A lone phenylalanine stands out in the site we are looking at, a large aromatic ring in a helical stretch rich in alanine. It belongs to our target, an antibiotic biosynthesis monooxygenase from the Terrabacteria group.

Here is the target's sequence: MSEITVVATIHPKPGHADALIREMQANAANVHNEPGCLHYTYHRGIDDPDAIVVIERWASEAALQDHAAAPHMAAFSARAQEHRDAPADVVRYEMVPIDGDPAKSHF

And here is our starting binder, an antibody Fv: VH: EVQLQQFGAELVKPGASVKISCKASGYGFDYPNIDWVKQSHGKSLEWIGDINGYNGKPVYNQKFKGKATLTVDKSSSTAYMELRSLTSEDTAIYYCARRFQGAFLHWGQGTSVTVSS VL: DIVMTQSPSSLSVSAGEKVTMSCKSSQSLFDSDKNKNYLAWYQQKPGQPPKLLISGASTRESGVPDRFTGSGSGTDFTLTISSVQAEDLAVYYCQNSLDEPSTFGAGTKLELK

Predicted complex (target, then binder):
Amino acid sequence: MSEITVVATIHPKPGHADALIREMQANAANVHNEPGCLHYTYHRGIDDPDAIVVIERWASEAALQDHAAAPHMAAFSARAQEHRDAPADVVRYEMVPIDGDPAKSHF
Amino acid sequence: EVQLQQFGAELVKPGASVKISCKASGYGFDYPNIDWVKQSHGKSLEWIGDINGYNGKPVYNQKFKGKATLTVDKSSSTAYMELRSLTSEDTAIYYCARRFQGAFLHWGQGTSVTVSS
Amino acid sequence: DIVMTQSPSSLSVSAGEKVTMSCKSSQSLFDSDKNKNYLAWYQQKPGQPPKLLISGASTRESGVPDRFTGSGSGTDFTLTISSVQAEDLAVYYCQNSLDEPSTFGAGTKLELK
Repeated sequence: MSEITVVATIHPKPGHADALIREMQANAANVHNEPGCLHYTYHRGIDDPDAIVVIERWASEAALQDHAAAPHMAAFSARAQEHRDAPADVVRYEMVPIDGDPAKSHF
Repeated sequence: EVQLQQFGAELVKPGASVKISCKASGYGFDYPNIDWVKQSHGKSLEWIGDINGYNGKPVYNQKFKGKATLTVDKSSSTAYMELRSLTSEDTAIYYCARRFQGAFLHWGQGTSVTVSS
Repeated sequence: DIVMTQSPSSLSVSAGEKVTMSCKSSQSLFDSDKNKNYLAWYQQKPGQPPKLLISGASTRESGVPDRFTGSGSGTDFTLTISSVQAEDLAVYYCQNSLDEPSTFGAGTKLELK
């Protein structure tokens, strides 16, 4: 089964980044409890606190599709829409294997 | 919330083709798979296949290979199913649906396709 | 393909009665990794699409009245309606939600006497 890495760039409205991050944090346990969620972390820009990225790993295409269809994601999106300027930019990757230190070659 | 919009009816002649649509509405950070299900009058439901909304890659039930062609227009969030070489056996209601953990959680209202000479 | 067999094909009952309908699969629907039976039940009223009632063999979907109970495991599953109401008149389908192709039973039609 092919794992999928996702990088999602989030677009908060001016002044709404903190509120949006709070909504994201409130939903994190729901996402982590999804059976196919291997990694799901939020990242805020050091030099731009309005730059927000979600880094994700999913066990399969089916797992990512279940995530997209999940009721908790619909509920989150409803709460979050007032804090966002645009839909997230979602790009999907496969992790390129590295023959090296396992602790440093996989996240 | 995901909503699936279908148009209600198509009347077509044997041997022709028909293309029916399913517009998904939701938040713009996903590209859902859309499943298609056939229901002939008075009969059970048959899964036709699905299509990945992100990459346009279809998966077909073997029974419908050569009959159905699934496509997607990512920019309009619209999935399409074309049925070719229509016969009376193709007369049915065709649903689009969205799968969650193997089950079909959201359904379109269906498009009735009637094949008559 | 997993064959789904429903029985009976129809039921005719009085309002307030308990009904039980059966769904059997040709292969086990139990996933040991997730400790879950992948069996779904749908209600379909005339002129409407199917509506998901039960997933995972026994989990009621949001808004489904608690008179609907799913049970069973492996290859043998049951949908029970504890006190039938007029609004429950429909055809009920079970579905293999474990493997592709997704397959459905032929349905059990519930009618009021």

We number residues sequentially along each chain, with no antibody numbering scheme. Every structure and binding effect you will meet is computed, and none is measured. Each round mutates the best design so far, beginning with an antibody that has no reliable placement on the target.

## Round 1: heavy 101

We begin in CDR-H3 with heavy Q101R, and predicted binding is reduced. A neutral amide becomes a longer, positively charged side chain, but neither version docks convincingly, so contacts cannot tell us why. We keep the starting design.

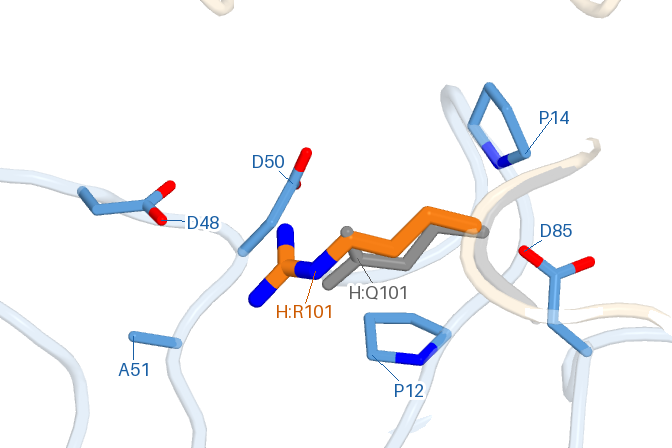
Heavy Q101R, with the old binder laid onto the new pose, shows the old side chain in gray, the new one in orange and target P12, P14, D48, D50, A51 and D85 in blue. Each close-up shows one of several predicted models, with close polar atoms joined by dashes; the text goes by what most predictions agree on, which may be fewer bonds.

## Round 2: heavy 55, 100 and 101

Heavy N55F/F100I/Q101Y is inferior by the score. It puts rings at two polar positions, in CDR-H2 and CDR-H3, and removes the ring at heavy 100. The placement stays uncertain, and we cannot single out a cause.

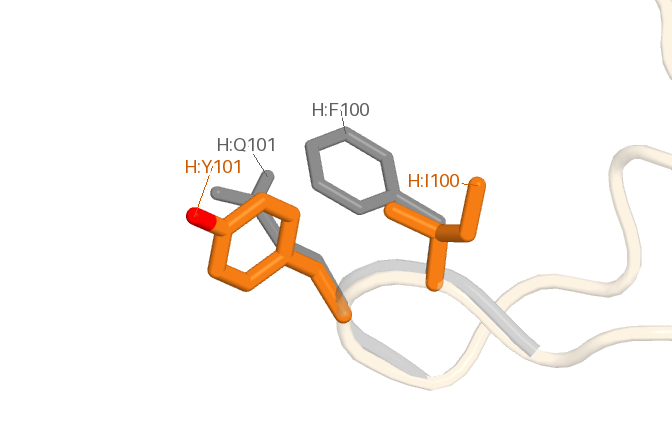
Heavy F100I/Q101Y appears with the old binder laid onto the new pose and no target residue near enough to draw.

## Round 3: heavy 29

With heavy F29S, in CDR-H1, predicted binding is essentially unchanged. The phenylalanine has no dependable position to compare with, and the small serine finds no lasting partner on the target. We stay with the starting design.

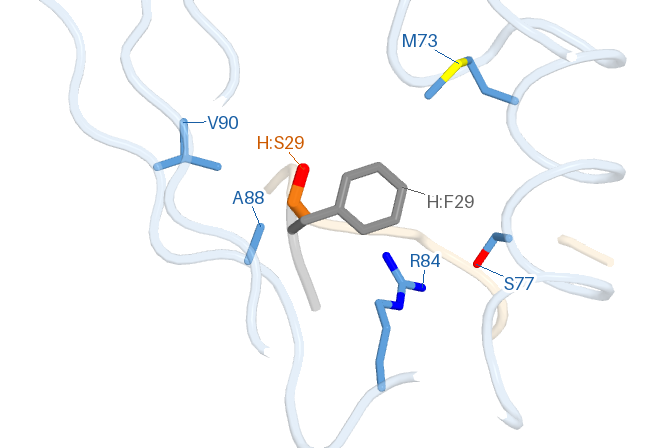
Heavy F29S is shown with target M73, S77, R84, A88 and V90.

## Round 4: heavy 29 and 32

Now take heavy F29Y/P32A, in the same loop. Predicted binding is improved, and this becomes the best design so far.

We go from an uncertain placement to one we can read, yet heavy Y29 makes no consistent contact and heavy A32 only grazes target Q65 and A68. Perhaps removing proline lets the loop take a more suitable shape, but the mutations arrive together and neither can claim the credit.

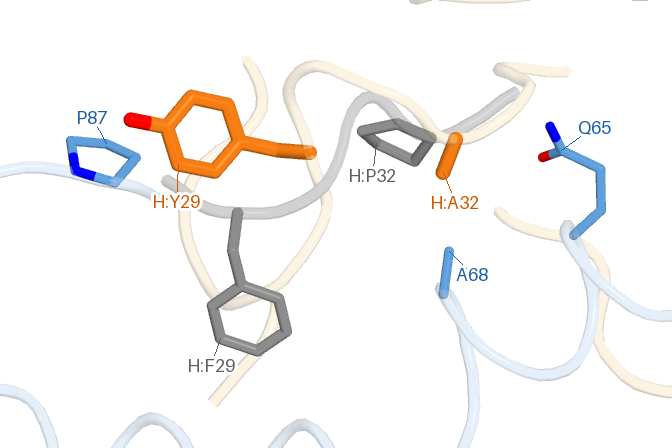
Heavy F29Y/P32A is shown near target Q65, A68 and P87, with the old binder laid onto the new pose.

## Round 5: heavy 100 and 101

Back in CDR-H3, heavy F100K/Q101Y is far inferior by the score. Beforehand, heavy F100 lies against target D66, A69, A70 and P71, while heavy Q101 has a backbone hydrogen bond with target D66. Afterward, the antibody has no dependable pose. A charged lysine plausibly suits that alanine and proline surface poorly, though the tyrosine may contribute.

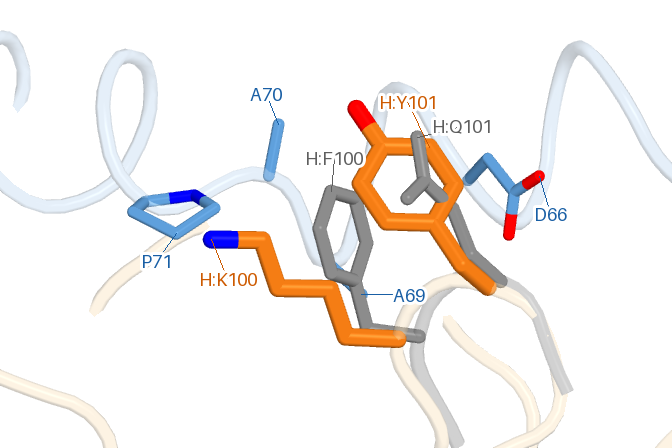
Heavy F100K/Q101Y is overlaid on the earlier pose beside target D66, A69, A70 and P71.

## Round 6: heavy 31, 54 and 100

Heavy Y31S/Y54L/F100N takes a ring from each heavy CDR, and predicted binding is sharply reduced.

Heavy Y31 normally rests against target V90, with a backbone hydrogen bond to target Q65 and a bond to the backbone of target A88. Heavy Y54 bonds to the backbone of target V90 and leans on target R92. Without these rings and that of heavy F100, the placement becomes unreliable, possibly because the smaller replacements cover too little surface.

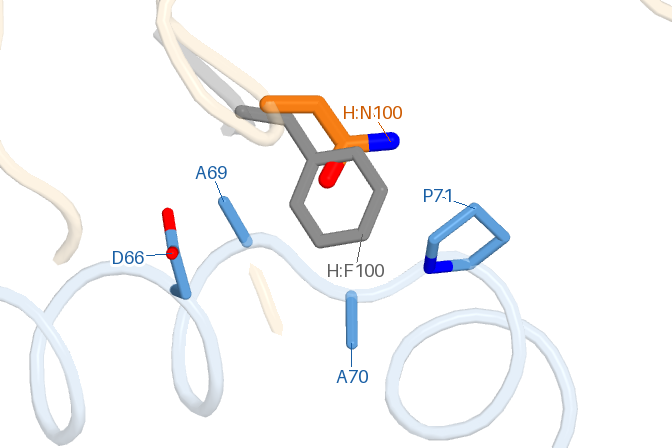
Heavy F100N is overlaid on the earlier pose with target D66, A69, A70 and P71.

## Round 7: heavy 31, 98 and 100

Next comes heavy Y31D/R98Y/F100K, which is far inferior by the score. Besides the rings at heavy 31 and 100, we give up heavy R98, a CDR-H3 residue that hydrogen-bonds to the backbone of target A68 and sits against target A69. No trustworthy pose remains, and any of the three mutations could be responsible.

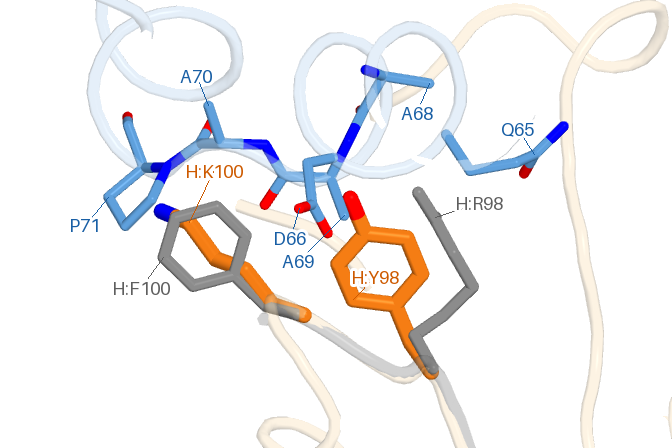
Heavy R98Y/F100K is laid onto the earlier pose near target Q65, D66, A68, A69, A70 and P71.

## Round 8: heavy 105

When we make heavy L105Y alone, predicted binding is reduced. This CDR-H3 leucine only brushes target P71, yet with tyrosine the docking turns uncertain. So faint a contact explains little, although the bulkier ring may disturb the loop.

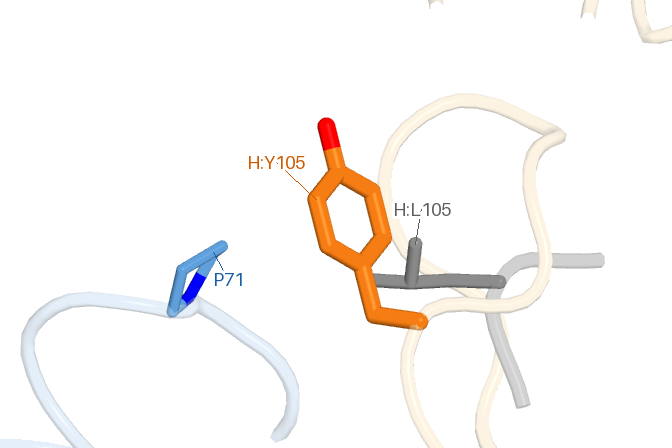
Heavy L105Y is shown beside target P71.

## Round 9: heavy 105 again

Heavy L105P is inferior by the score, and by a wide margin. Again we go from a glancing contact with target P71 to no reliable placement. Proline restricts the backbone and removes its amide hydrogen, so both results here could mean that leucine supports the shape of CDR-H3. The round 4 design remains the best design so far.

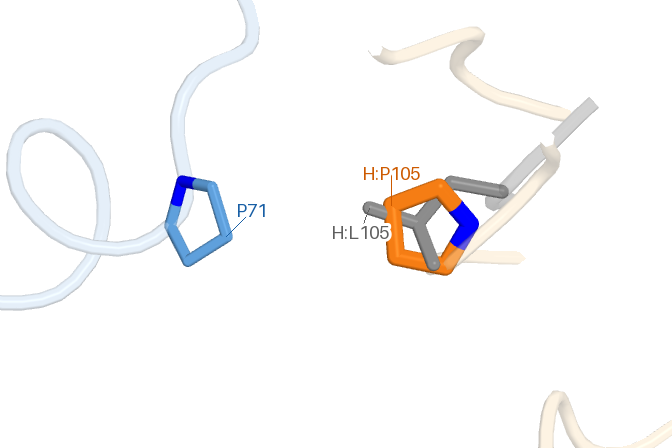
Heavy L105P is shown beside target P71.

## Round 10: heavy 28

In CDR-H1, heavy G28W is superior by the score, and we carry it forward.

Glycine, with no side chain, only skims target A68. Tryptophan nestles among target I10, M73, F76, S77, A80 and R84, and makes a backbone hydrogen bond with that arginine. Target F76 is the phenylalanine we began with, and burying a broad indole in its largely nonpolar surroundings is a likely source of the gain.

Other contacts appear too. Heavy V2 meets target A74, heavy G26 gains a backbone hydrogen bond with target S77, and heavy Y29 hydrogen-bonds to target E56. Some of the benefit may therefore come from reseating the loop.

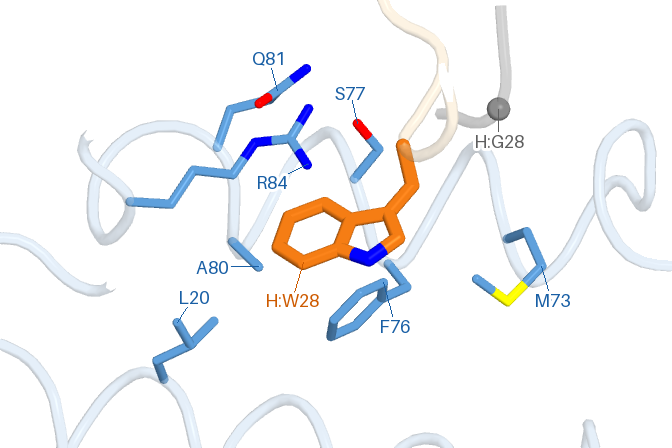
Heavy G28W is shown among target L20, M73, F76, S77, A80, Q81 and R84, with the old binder laid onto the new pose.

## Round 11: heavy 28 and 29, light 101

Heavy W28G/Y29F restores two starting residues, alongside light P101E in CDR-L3. Predicted binding is greatly reduced.

The tryptophan's broad contact shrinks to glycine's faint touches on target S77, R84, P87 and A88. Heavy F29 lies against target H67, M73 and V90, but lacks the tyrosine's hydrogen bonds to target E56 and H67. Heavy V2 leaves target A74, while heavy Y27 picks up target A68 and S77. Light 101 has no stable contact either way. Losing the indole is the likeliest cause, though this round does not isolate it.

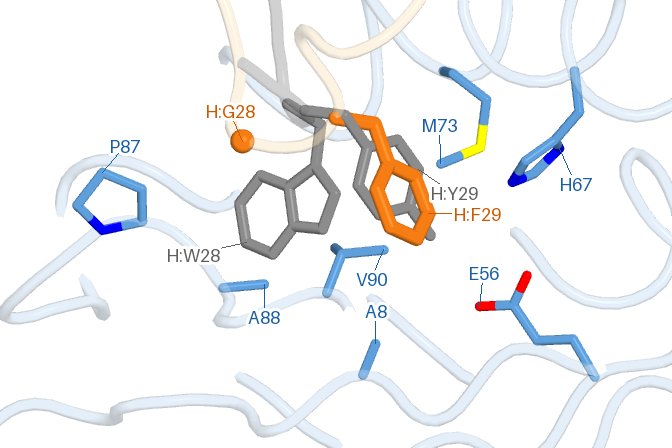
Heavy W28G/Y29F is shown with target A8, E56, H67, M73, P87, A88 and V90.

## Round 12: heavy 29 and 100

Heavy Y29N/F100V comes out far inferior by the score. Besides its hydrogen bonds, heavy Y29 fits against target H67, A68 and V90, and asparagine probably lacks the reach to do the same. Valine likewise offers less surface than heavy F100. The variant cannot be placed reliably, so we cannot divide the blame.

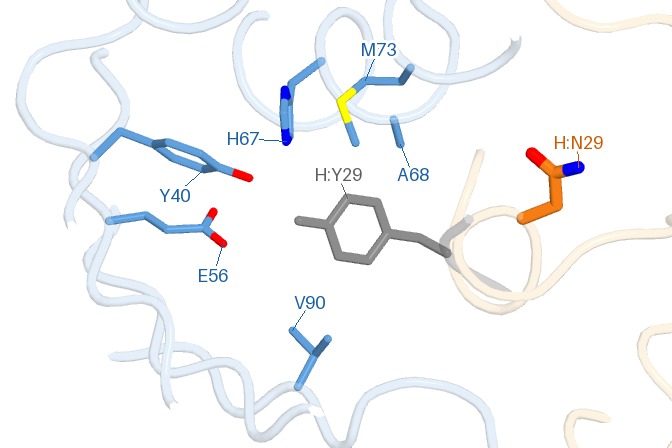
Heavy Y29N is overlaid on the earlier pose among target Y40, E56, H67, A68, M73 and V90.

## Round 13: heavy 100

With heavy F100G on its own, predicted binding is strongly reduced. The ring covering target D66, A69, A70 and P71 disappears, and so does the well-defined pose. Here the cost belongs to this position alone. It probably reflects lost nonpolar contact, perhaps compounded by a floppier loop.

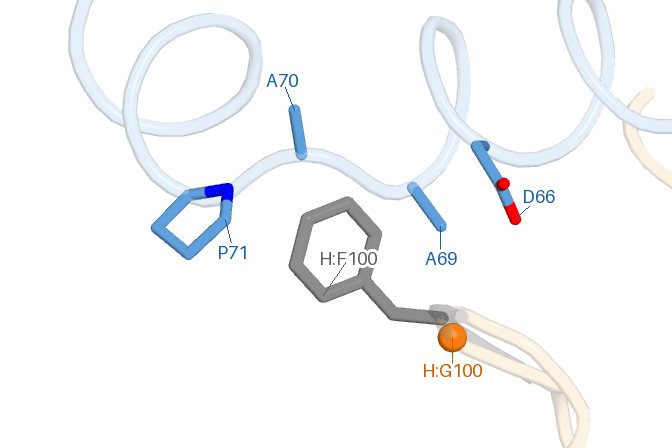
Heavy F100G is shown with target D66, A69, A70 and P71.

## Round 14: heavy 54 and 101, light 57

We combine heavy Y54F/Q101R with light A57N, and predicted binding is improved. All three pass into the best design so far.

Without its hydroxyl, heavy 54 gives up the hydrogen bond to the backbone of target V90, but its ring now lies against target L64 and V90 as well as R92. Heavy R101 keeps the backbone bond with target D66 and reaches target P35. Light 57, in CDR-L2, has no persistent contact before or after.

Either heavy mutation could be helping through added contact. Remember that heavy Q101R alone loses in round 1, so its effect may depend on context, or its companions may outweigh it.

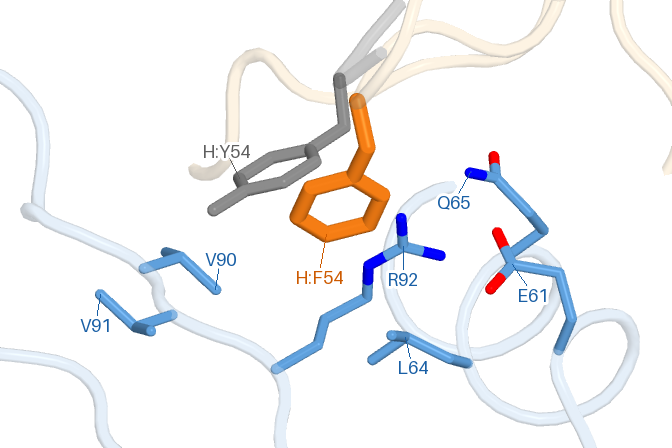
Heavy Y54F is shown with target E61, L64, Q65, V90, V91 and R92.

## Round 15: heavy 100 and 105, light 33

Heavy F100Y/L105A with light D33K is inferior by the score, and we leave it behind. Tyrosine at heavy 100 covers the same target residues as phenylalanine. Heavy L105 by now rests against target P71, and the shorter alanine loses that contact. Light 33, in CDR-L1, engages nothing steadily in either form. The missing leucine is a reasonable suspect, but the new hydroxyl or the charge reversal could also matter.

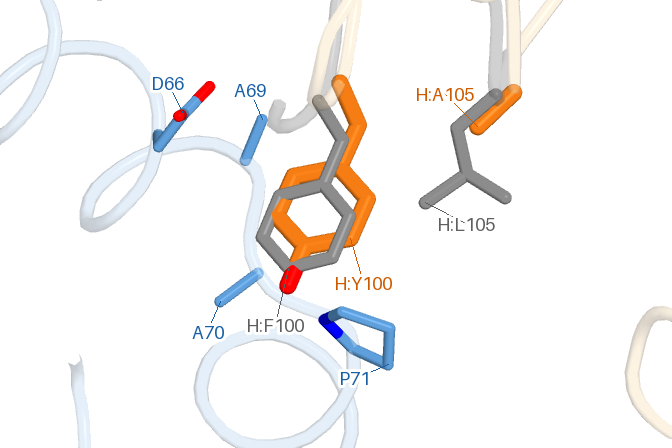
Heavy F100Y/L105A is shown with target D66, A69, A70 and P71.

## Round 16: heavy 28, 52 and 101

For heavy W28F/N52Y/R101E, predicted binding is greatly reduced.

The smaller ring at heavy 28 keeps target M73, F76 and R84 but trades L20 and A80 for I10 and A88, and its backbone bond moves to target S77. In CDR-H2, heavy Y52 retains asparagine's hydrogen bond to target E61, adds one to target R92 and presses against target Q65. Heavy E101 keeps its backbone bond but loses target P35. Meanwhile, heavy Y31 leaves target L64, and heavy N33 loses its backbone bond with target Q65.

So new contacts need not mean a better design. The tyrosine may displace its neighbors, the smaller ring may fit less well, or glutamate may be repelled by target D66.

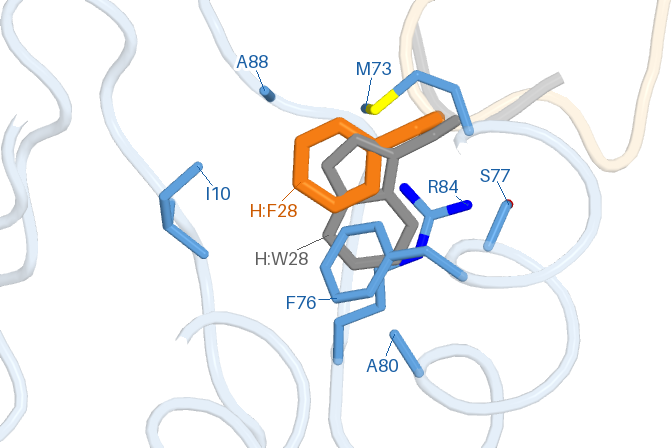
Heavy W28F is shown among target I10, M73, F76, S77, A80, R84 and A88.

## What the predictions favor

The overall best is the round 14 design, carrying heavy G28W/F29Y/P32A/Y54F/Q101R and light A57N. It is far superior to the start by the score, and its modelled interface is moderately confident.

Here is its sequence: VH: EVQLQQFGAELVKPGASVKISCKASGYWYDYANIDWVKQSHGKSLEWIGDINGFNGKPVYNQKFKGKATLTVDKSSSTAYMELRSLTSEDTAIYYCARRFRGAFLHWGQGTSVTVSS VL: DIVMTQSPSSLSVSAGEKVTMSCKSSQSLFDSDKNKNYLAWYQQKPGQPPKLLISGNSTRESGVPDRFTGSGSGTDFTLTISSVQAEDLAVYYCQNSLDEPSTFGAGTKLELK

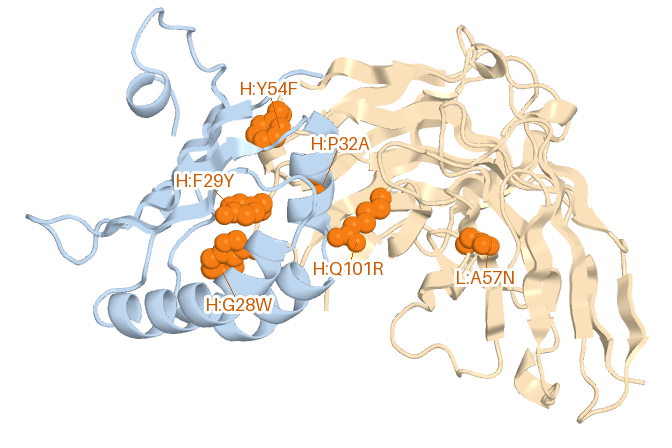
The whole final complex shows the target in pale blue and the binder in pale orange, with side chains that differ from the start as orange spheres.

What does this target want? The predictions favor an aromatic-rich surface supplied by the heavy chain. The clearest evidence, from single mutations, supports tryptophan at heavy 28 beside target M73 and F76, phenylalanine at heavy 100 over target A69, A70 and P71, and leucine at heavy 105 next to that proline.

Combined mutations lend weaker support to tyrosines at heavy 29 and 31 and phenylalanine at heavy 54, all gathered around target V90, and to alanine at heavy 32. Heavy Y29 no longer shows its earlier hydrogen bonds in the final model, so its hydroxyl's role is unsettled. Around the rings, heavy G26, N33, N52 and R101 hydrogen-bond with target S77, Q65, E61 and D66 respectively, while heavy R98 lies along target A68 and A69.

For predicted binding, avoid glycine at heavy 28 or 100, and proline or tyrosine at heavy 105. Be wary, too, of exchanging the contacting rings for small or charged side chains, or of placing an acid near target D66, though those warnings come mostly from mutations made together.